Variants of a minibinder against an IGF2BP1 RRM domain

The target is an RRM domain of human insulin-like growth factor 2 mRNA-binding protein 1 (IGF2BP1).

Target sequence: RKIQIRNIPPQLRWEVLDSLLAQYGTVENCEQVNTESETAVVNVTYSNREQTRQAIMKLNGHQLENHALKVSYIPD

Starting binder sequence: SASEKARYEAFELFLEHVREFMKELKSEQPRLIVLNALKNSPNAEFAMLKRFLKRMGIKMSDEDIRRIVEEYFPEMKKVAEELMQ

Folding the sequences together gives this model.
Amino acid sequence: RKIQIRNIPPQLRWEVLDSLLAQYGTVENCEQVNTESETAVVNVTYSNREQTRQAIMKLNGHQLENHALKVSYIPD
Amino acid sequence: SASEKARYEAFELFLEHVREFMKELKSEQPRLIVLNALKNSPNAEFAMLKRFLKRMGIKMSDEDIRRIVEEYFPEMKKVAEELMQ
């Protein structure tokens, strides 16, 4: 039920991210991961596996402000 | 649970935030992503309102937040439509 979204534009407003994530289900948790990278990284937990599968399928490669989001499963 | 007044005040703060936030966005894609979500998705409004209240330090249960969304979604939709113009 948990994914990581990488290559998020550093200037992206949380309102935009919340709007994107909510399209695929109920977000139980969204944590920003501290990295050395200029782009932002978040870990997202959805309520079930189907929502998570839809989120990966739709968001991986999604273009935001000249950044293609990179989305993958991560261990709970 | 939160009183009716507390729910109304939380919604008004959020609505003011949305209006101010839209003035800061210059790019069409991010603007349309947010406005379409607010117009069409109570789930998206719930997520944004919950995070907004947390950032403001206003404690409110998920149940009360869902009641705000249910009670005021028509007004939020109207504002989103207005801001799209």

The structures and binding effects described here are computed predictions, plausible as estimates but never measured.

Variant 1. Binder Ala37 to Tyr in helix 2, with Met48 to Lys in helix 3, ranks far worse than the start, which remains the working design. Ala37 originally rests against target Ser19, and Met48 against target Trp14, Glu15 and Asp18. The variant cannot be placed reliably on the target. A tyrosine ring may be too large for the alanine's space, and lysine puts a charge on a previously nonpolar side chain, but the two effects cannot be separated.

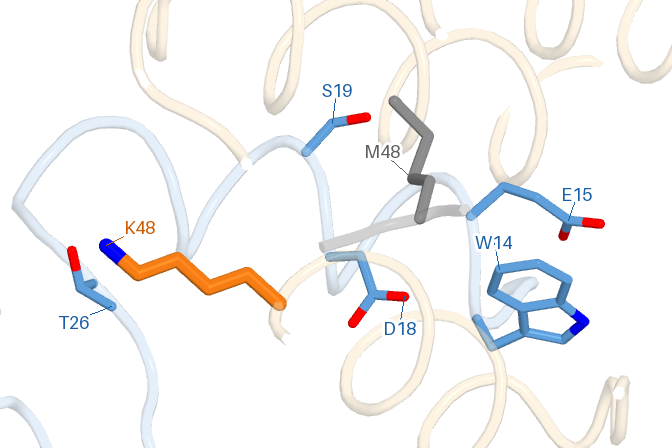
Met48 to Lys is overlaid on the working design's pose, with the old side chain gray, the new one orange, and target Trp14, Glu15 and Asp18 blue. The close-ups each come from a single predicted structure, whose polar contacts are dashed; some don't hold up in repeat predictions, and the text doesn't count them.

Variant 2. Combining Ile33 to Glu with Met48 to Glu gives a much poorer predicted binder. In the working design, Ile33 of helix 2 covers the hydrophobic target residues Val16 and Leu20, while Met48 lies beside acidic target Glu15 and Asp18. No dependable binding mode emerges. Burial of one carboxylate and repulsion of the other are both plausible causes.

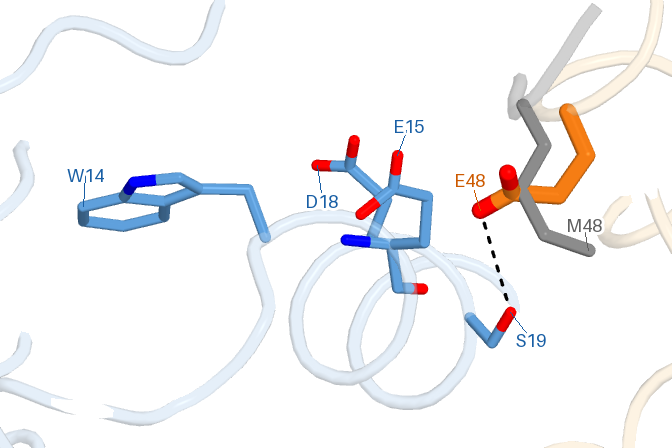
Met48 to Glu is shown with target Trp14, Glu15, Asp18 and Ser19.

Variant 3. With Phe21 to Asn in helix 1, the binder is predicted to bind more weakly. The phenylalanine lies against target Arg13 and Glu15, whose charged tips sit on hydrocarbon stems that can accept nonpolar packing. A short, polar asparagine probably covers these poorly, although the variant's placement is too uncertain to confirm this.

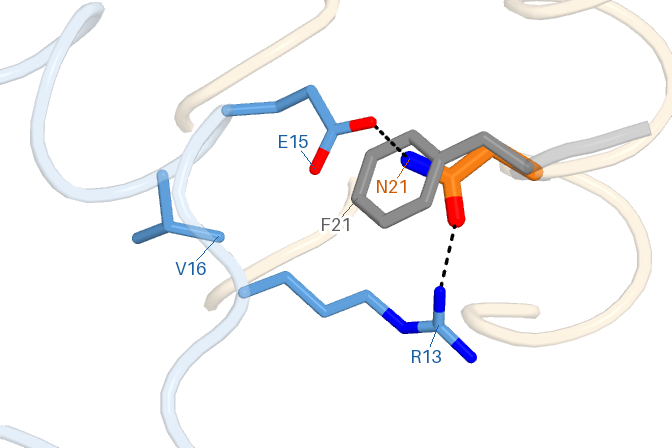
Phe21 to Asn is shown with target Arg13, Glu15 and Val16.

Variant 4. Ala37 to Leu, made alone, ranks far worse. The alanine's methyl group meets Ser19 on a target helix, and with leucine there is no trustworthy model of the complex. The likely explanation is that the helices approach too closely for a large side chain, which would also fit the result with tyrosine in variant 1.

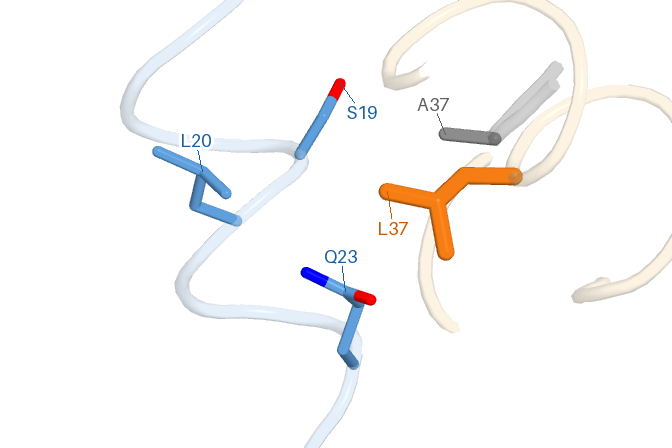
Ala37 to Leu is shown with target Ser19, Leu20 and Gln23.

Variant 5. The helix 1 mutations Phe21 to His and Glu24 to Tyr yield a design predicted to bind far more weakly. Both original residues engage target Arg13, Phe21 by packing and Glu24 through a salt bridge. The new contacts cannot be assigned, but a more polar ring and the loss of a negative charge may together leave the arginine poorly held.

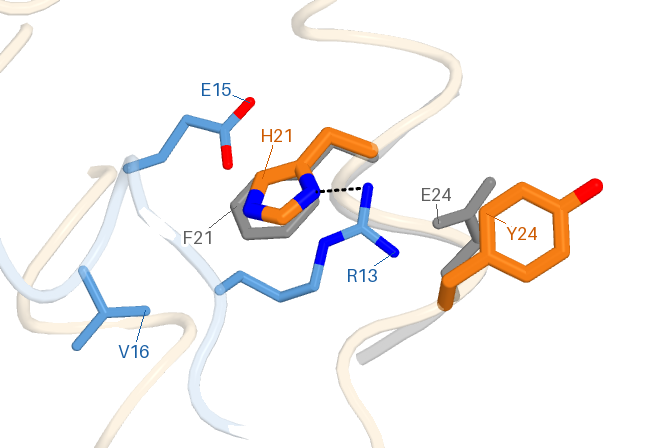
Phe21 to His and Glu24 to Tyr appear beside target Arg13, Glu15 and Val16.

Variant 6. His17 to Gln in helix 1, paired with Arg51 to Lys in helix 3, makes a poorer predicted binder. Lysine preserves the arginine's packing against target Trp14 and Asp18 and its salt bridge to Asp18. Glutamine finds no lasting partner, whereas His17 touches target Trp14 and hydrogen-bonds to Glu15. Elsewhere, binder Phe21 and Leu25 gain contact with target Val16, but binder Val34 and Met48 lose target Glu15, and Met48 also loses Trp14. The contacts point toward position 17, though neither mutation is isolated.

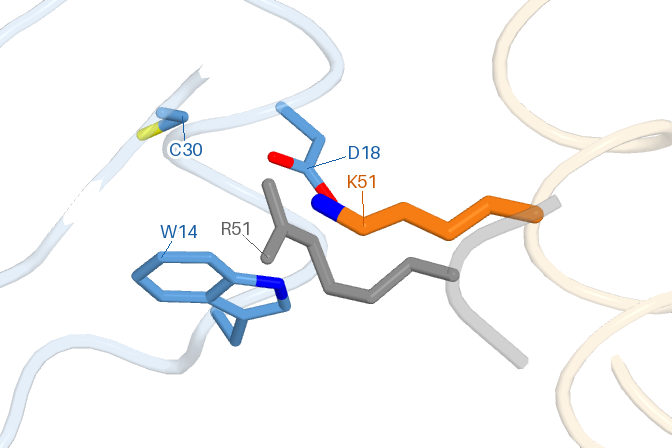
Arg51 to Lys is shown with target Trp14, Asp18 and Cys30.

Variant 7. Asn43 to Val in helix 3 leaves the ranking essentially unchanged, and the working design keeps asparagine. Asn43 hydrogen-bonds to the backbone of target Ala22 and Gly25, while valine only grazes these residues and Thr26. The bonds therefore seem to add little net benefit, perhaps because water can satisfy the same groups.

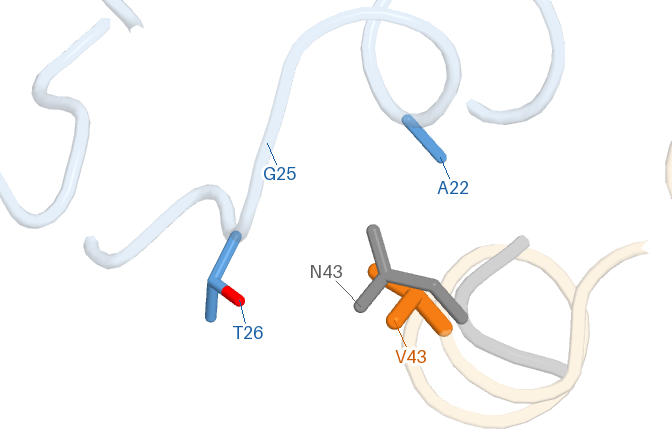
Asn43 to Val is shown with target Ala22, Gly25 and Thr26.

Variant 8. Phe21 to Asp produces a far poorer predicted binder. The ring that lay against target Arg13 and Glu15 is gone, and the binder has no well-defined position. Aspartate might in principle pair with the arginine, but it also brings negative charge toward the glutamate. Such repulsion, added to lost packing, could explain why it fares worse than the similarly sized, neutral asparagine.

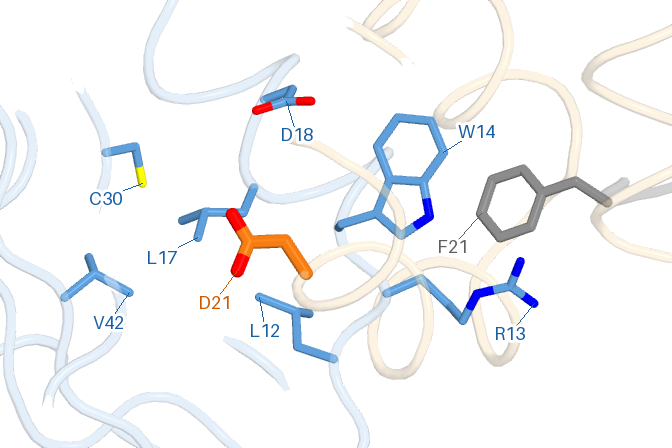
Phe21 to Asp is overlaid on the working design's pose, with target residues including Arg13, Trp14 and Asp18.

Variant 9. The binder carrying Arg51 to Ala ranks worse. Arg51 lies along target Trp14 and forms a salt bridge with target Asp18, using both its length and its charge. Alanine has neither property, which presumably accounts for the decline, although the variant's binding geometry is unresolved.

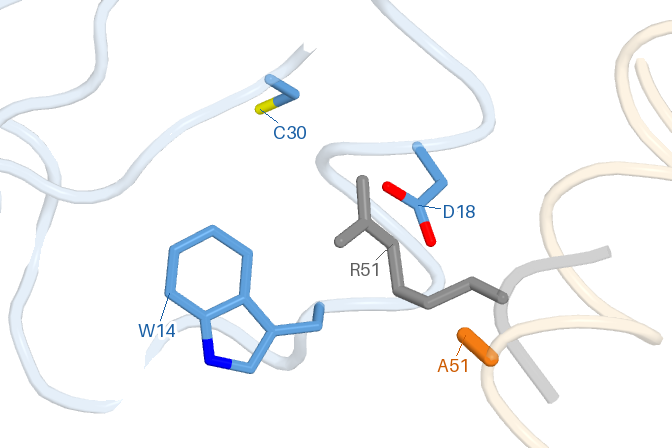
Arg51 to Ala is shown with target Trp14, Asp18 and Cys30.

Variant 10. With Val34 to Leu and Asn43 to Glu, the design is predicted to bind more weakly. Val34 in helix 2 normally fits against target Glu15 and Val16, and Asn43 bonds to the target backbone. The prediction gives no reliable new contacts. Since valine is tolerated at position 43, lost hydrogen bonds alone are an unlikely cause; crowding by leucine or the added negative charge could be responsible.

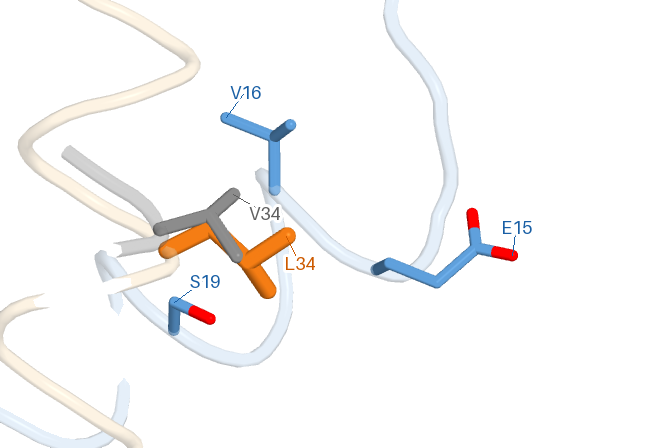
Val34 to Leu is shown with target Glu15, Val16 and Ser19.

Variant 11. Met48 to Val gives a better predicted binder and enters the working design. Valine keeps the methionine's contacts with target Trp14 and Asp18 but gives up Glu15. Meanwhile, binder Gln29 gains packing against target Leu64, and binder His17 loses its contact with Trp14. A compact side chain has less flexibility to lose on binding and may let the helices settle differently, but the contacts alone do not explain the gain.

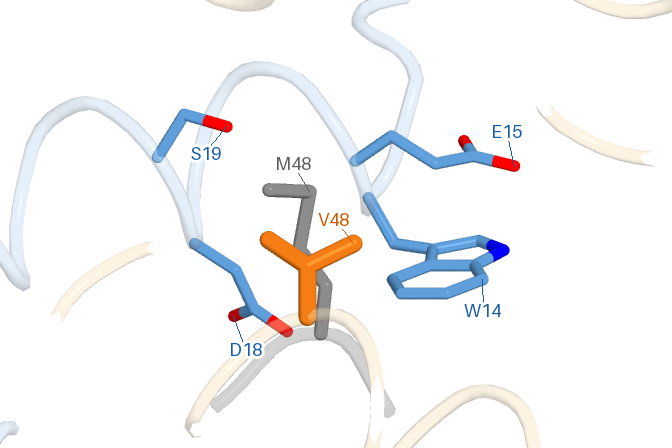
Met48 to Val is shown with target Trp14, Glu15, Asp18 and Ser19.

Variant 12. His17 to Asn ranks worse than the new working design and is not retained. The histidine's hydrogen bond to target Glu15 dwindles to a marginal contact, although binder Val48 now reaches that glutamate. As glutamine also loses the bond in variant 6, polarity alone appears insufficient, and the shape and reach of the imidazole ring probably matter.

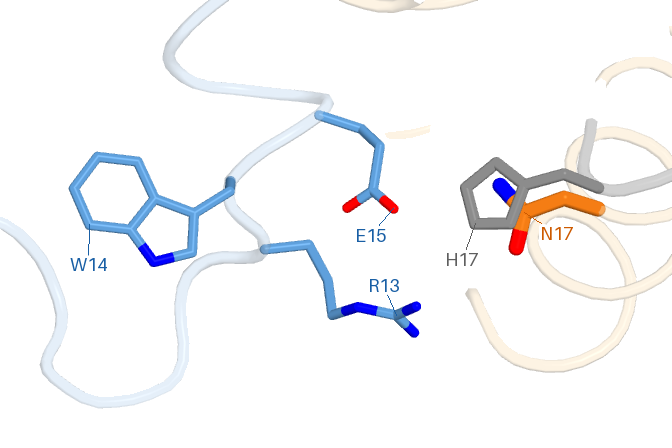
His17 to Asn is shown with target Arg13, Trp14 and Glu15.

Variant 13. Carrying Phe21 to Leu and Arg55 to Asn, the binder is predicted to bind more tightly, and both mutations are kept. Leucine maintains the packing against target Arg13 and Glu15, and binder Leu25 gains contacts with target Arg13 and Val16. In helix 3, Asn55 only brushes target Trp14, against which the arginine had rested. A smaller hydrophobic residue at position 21 may let Leu25 approach, but the gain could also come from replacing Arg55.

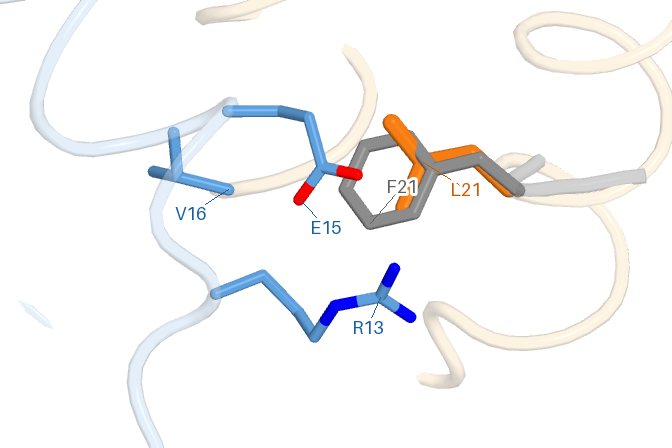
Phe21 to Leu is shown with target Arg13, Glu15 and Val16.

Variant 14. Leu21 to His is a poorer predicted binder than the working design. Histidine contacts target Arg13 and even hydrogen-bonds to it, but gives up the leucine's packing against target Glu15; binder Gln29 also parts from target Leu64. The new bond apparently does not repay the lost nonpolar coverage, in keeping with the other polar replacements at this position.

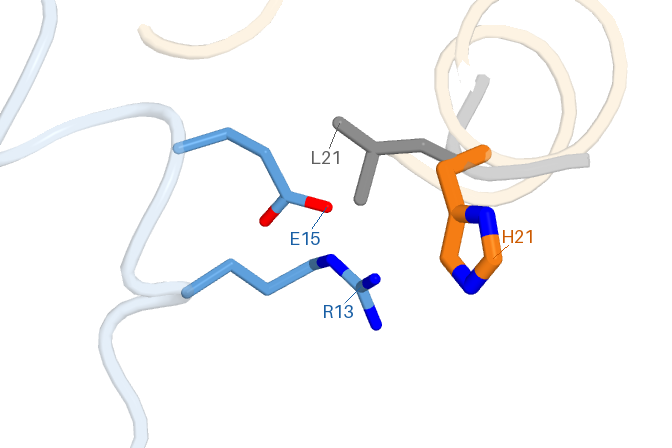
Leu21 to His is shown with target Arg13 and Glu15.

Variant 15. Leu21 to Ile together with Ala47 to Val ranks worse, so neither is adopted. Isoleucine retains target Glu15 but loses Arg13. In helix 3, Ala47 scarcely reaches target Ala22, whereas valine lies against target Asp18. Binder His17 and Ile33 also add packing against target Glu15 and Ser19, respectively. Despite these additions, isoleucine's branching near the backbone may fit poorly, or valine may shield the charged Asp18 from water.

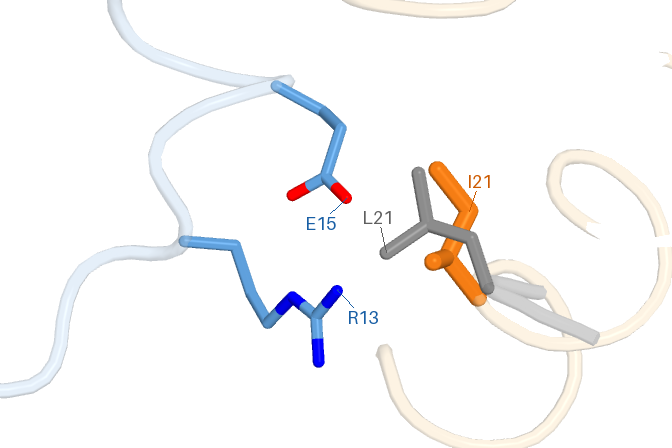
Leu21 to Ile is shown with target Arg13 and Glu15.

Variant 16. Glu24 to Asp ranks better and joins the working design. Both residues form a salt bridge with target Arg13, so the contacts offer no direct explanation. Aspartate is shorter by one methylene group and may hold the same charge pair with less loss of side-chain freedom.

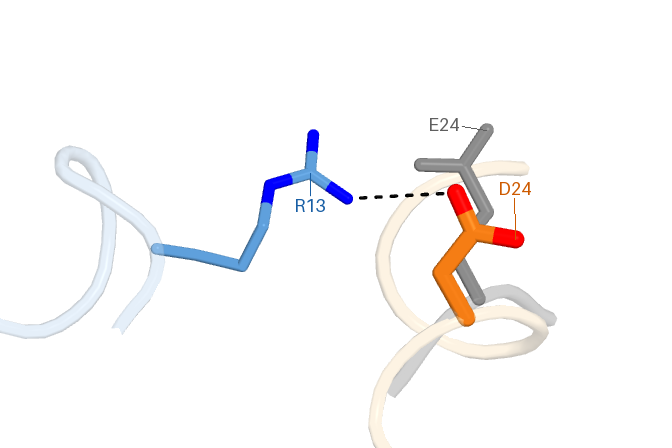
Glu24 to Asp is shown with target Arg13.

Variant 17. With Phe52 to His in helix 3, the design is predicted to bind much more weakly, and phenylalanine stays. Phe52 sits against target Trp14, while the variant adopts no convincing bound arrangement. Histidine is also aromatic but is smaller and more polar, suggesting that the tryptophan needs a hydrophobic partner here.

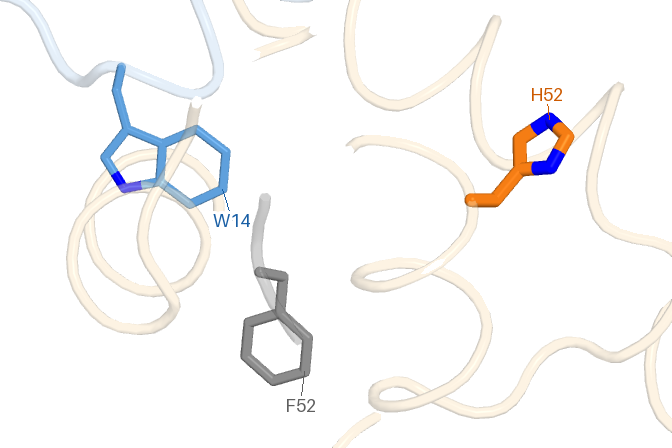
Phe52 to His is overlaid on the working design's pose beside target Trp14.

The best design overall is variant 16, which carries Phe21 to Leu, Glu24 to Asp, Met48 to Val and Arg55 to Asn. It ranks far better than the start, and its interface is predicted with confidence.

Final binder sequence: SASEKARYEAFELFLEHVRELMKDLKSEQPRLIVLNALKNSPNAEFAVLKRFLKNMGIKMSDEDIRRIVEEYFPEMKKVAEELMQ

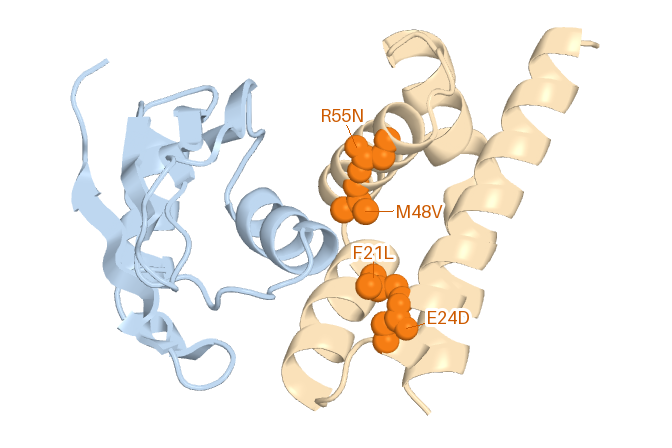
The final complex shows the target in pale blue and the binder in pale orange, with side chains that differ from the start as orange spheres.

The predictions favor a binder that surrounds target Trp14 with a compact nonpolar residue at position 48, a hydrophobic ring at 52 and a long, positively charged side chain at 51 that also pairs with target Asp18. Arginine at binder position 55 appears dispensable. Around target Arg13 and Glu15, they favor leucine at 21 to cover both residues, a short acid at 24 to pair with the arginine, and histidine at 17 to hydrogen-bond to the glutamate.

In the final model, binder Leu25, Pro30, Ile33 and Val34 form a nonpolar surface over target Val16, and Ala37 supplies the small side chain preferred opposite target Ser19. Binder Gln29 bonds to the backbone of target Gln63 and contacts Leu64, though its importance is untested. Binder Asn43 bonds to target Ala22, Gly25 and Thr26, but its earlier replacement by valine makes little difference.

The predictions most clearly disfavor bulk at binder position 37, polar or acidic residues at 21, histidine at 52, and the loss of His17's hydrogen bond or Arg51's side chain. Charged residues at 33 and 48 also look unfavorable, although that evidence comes only from paired mutations.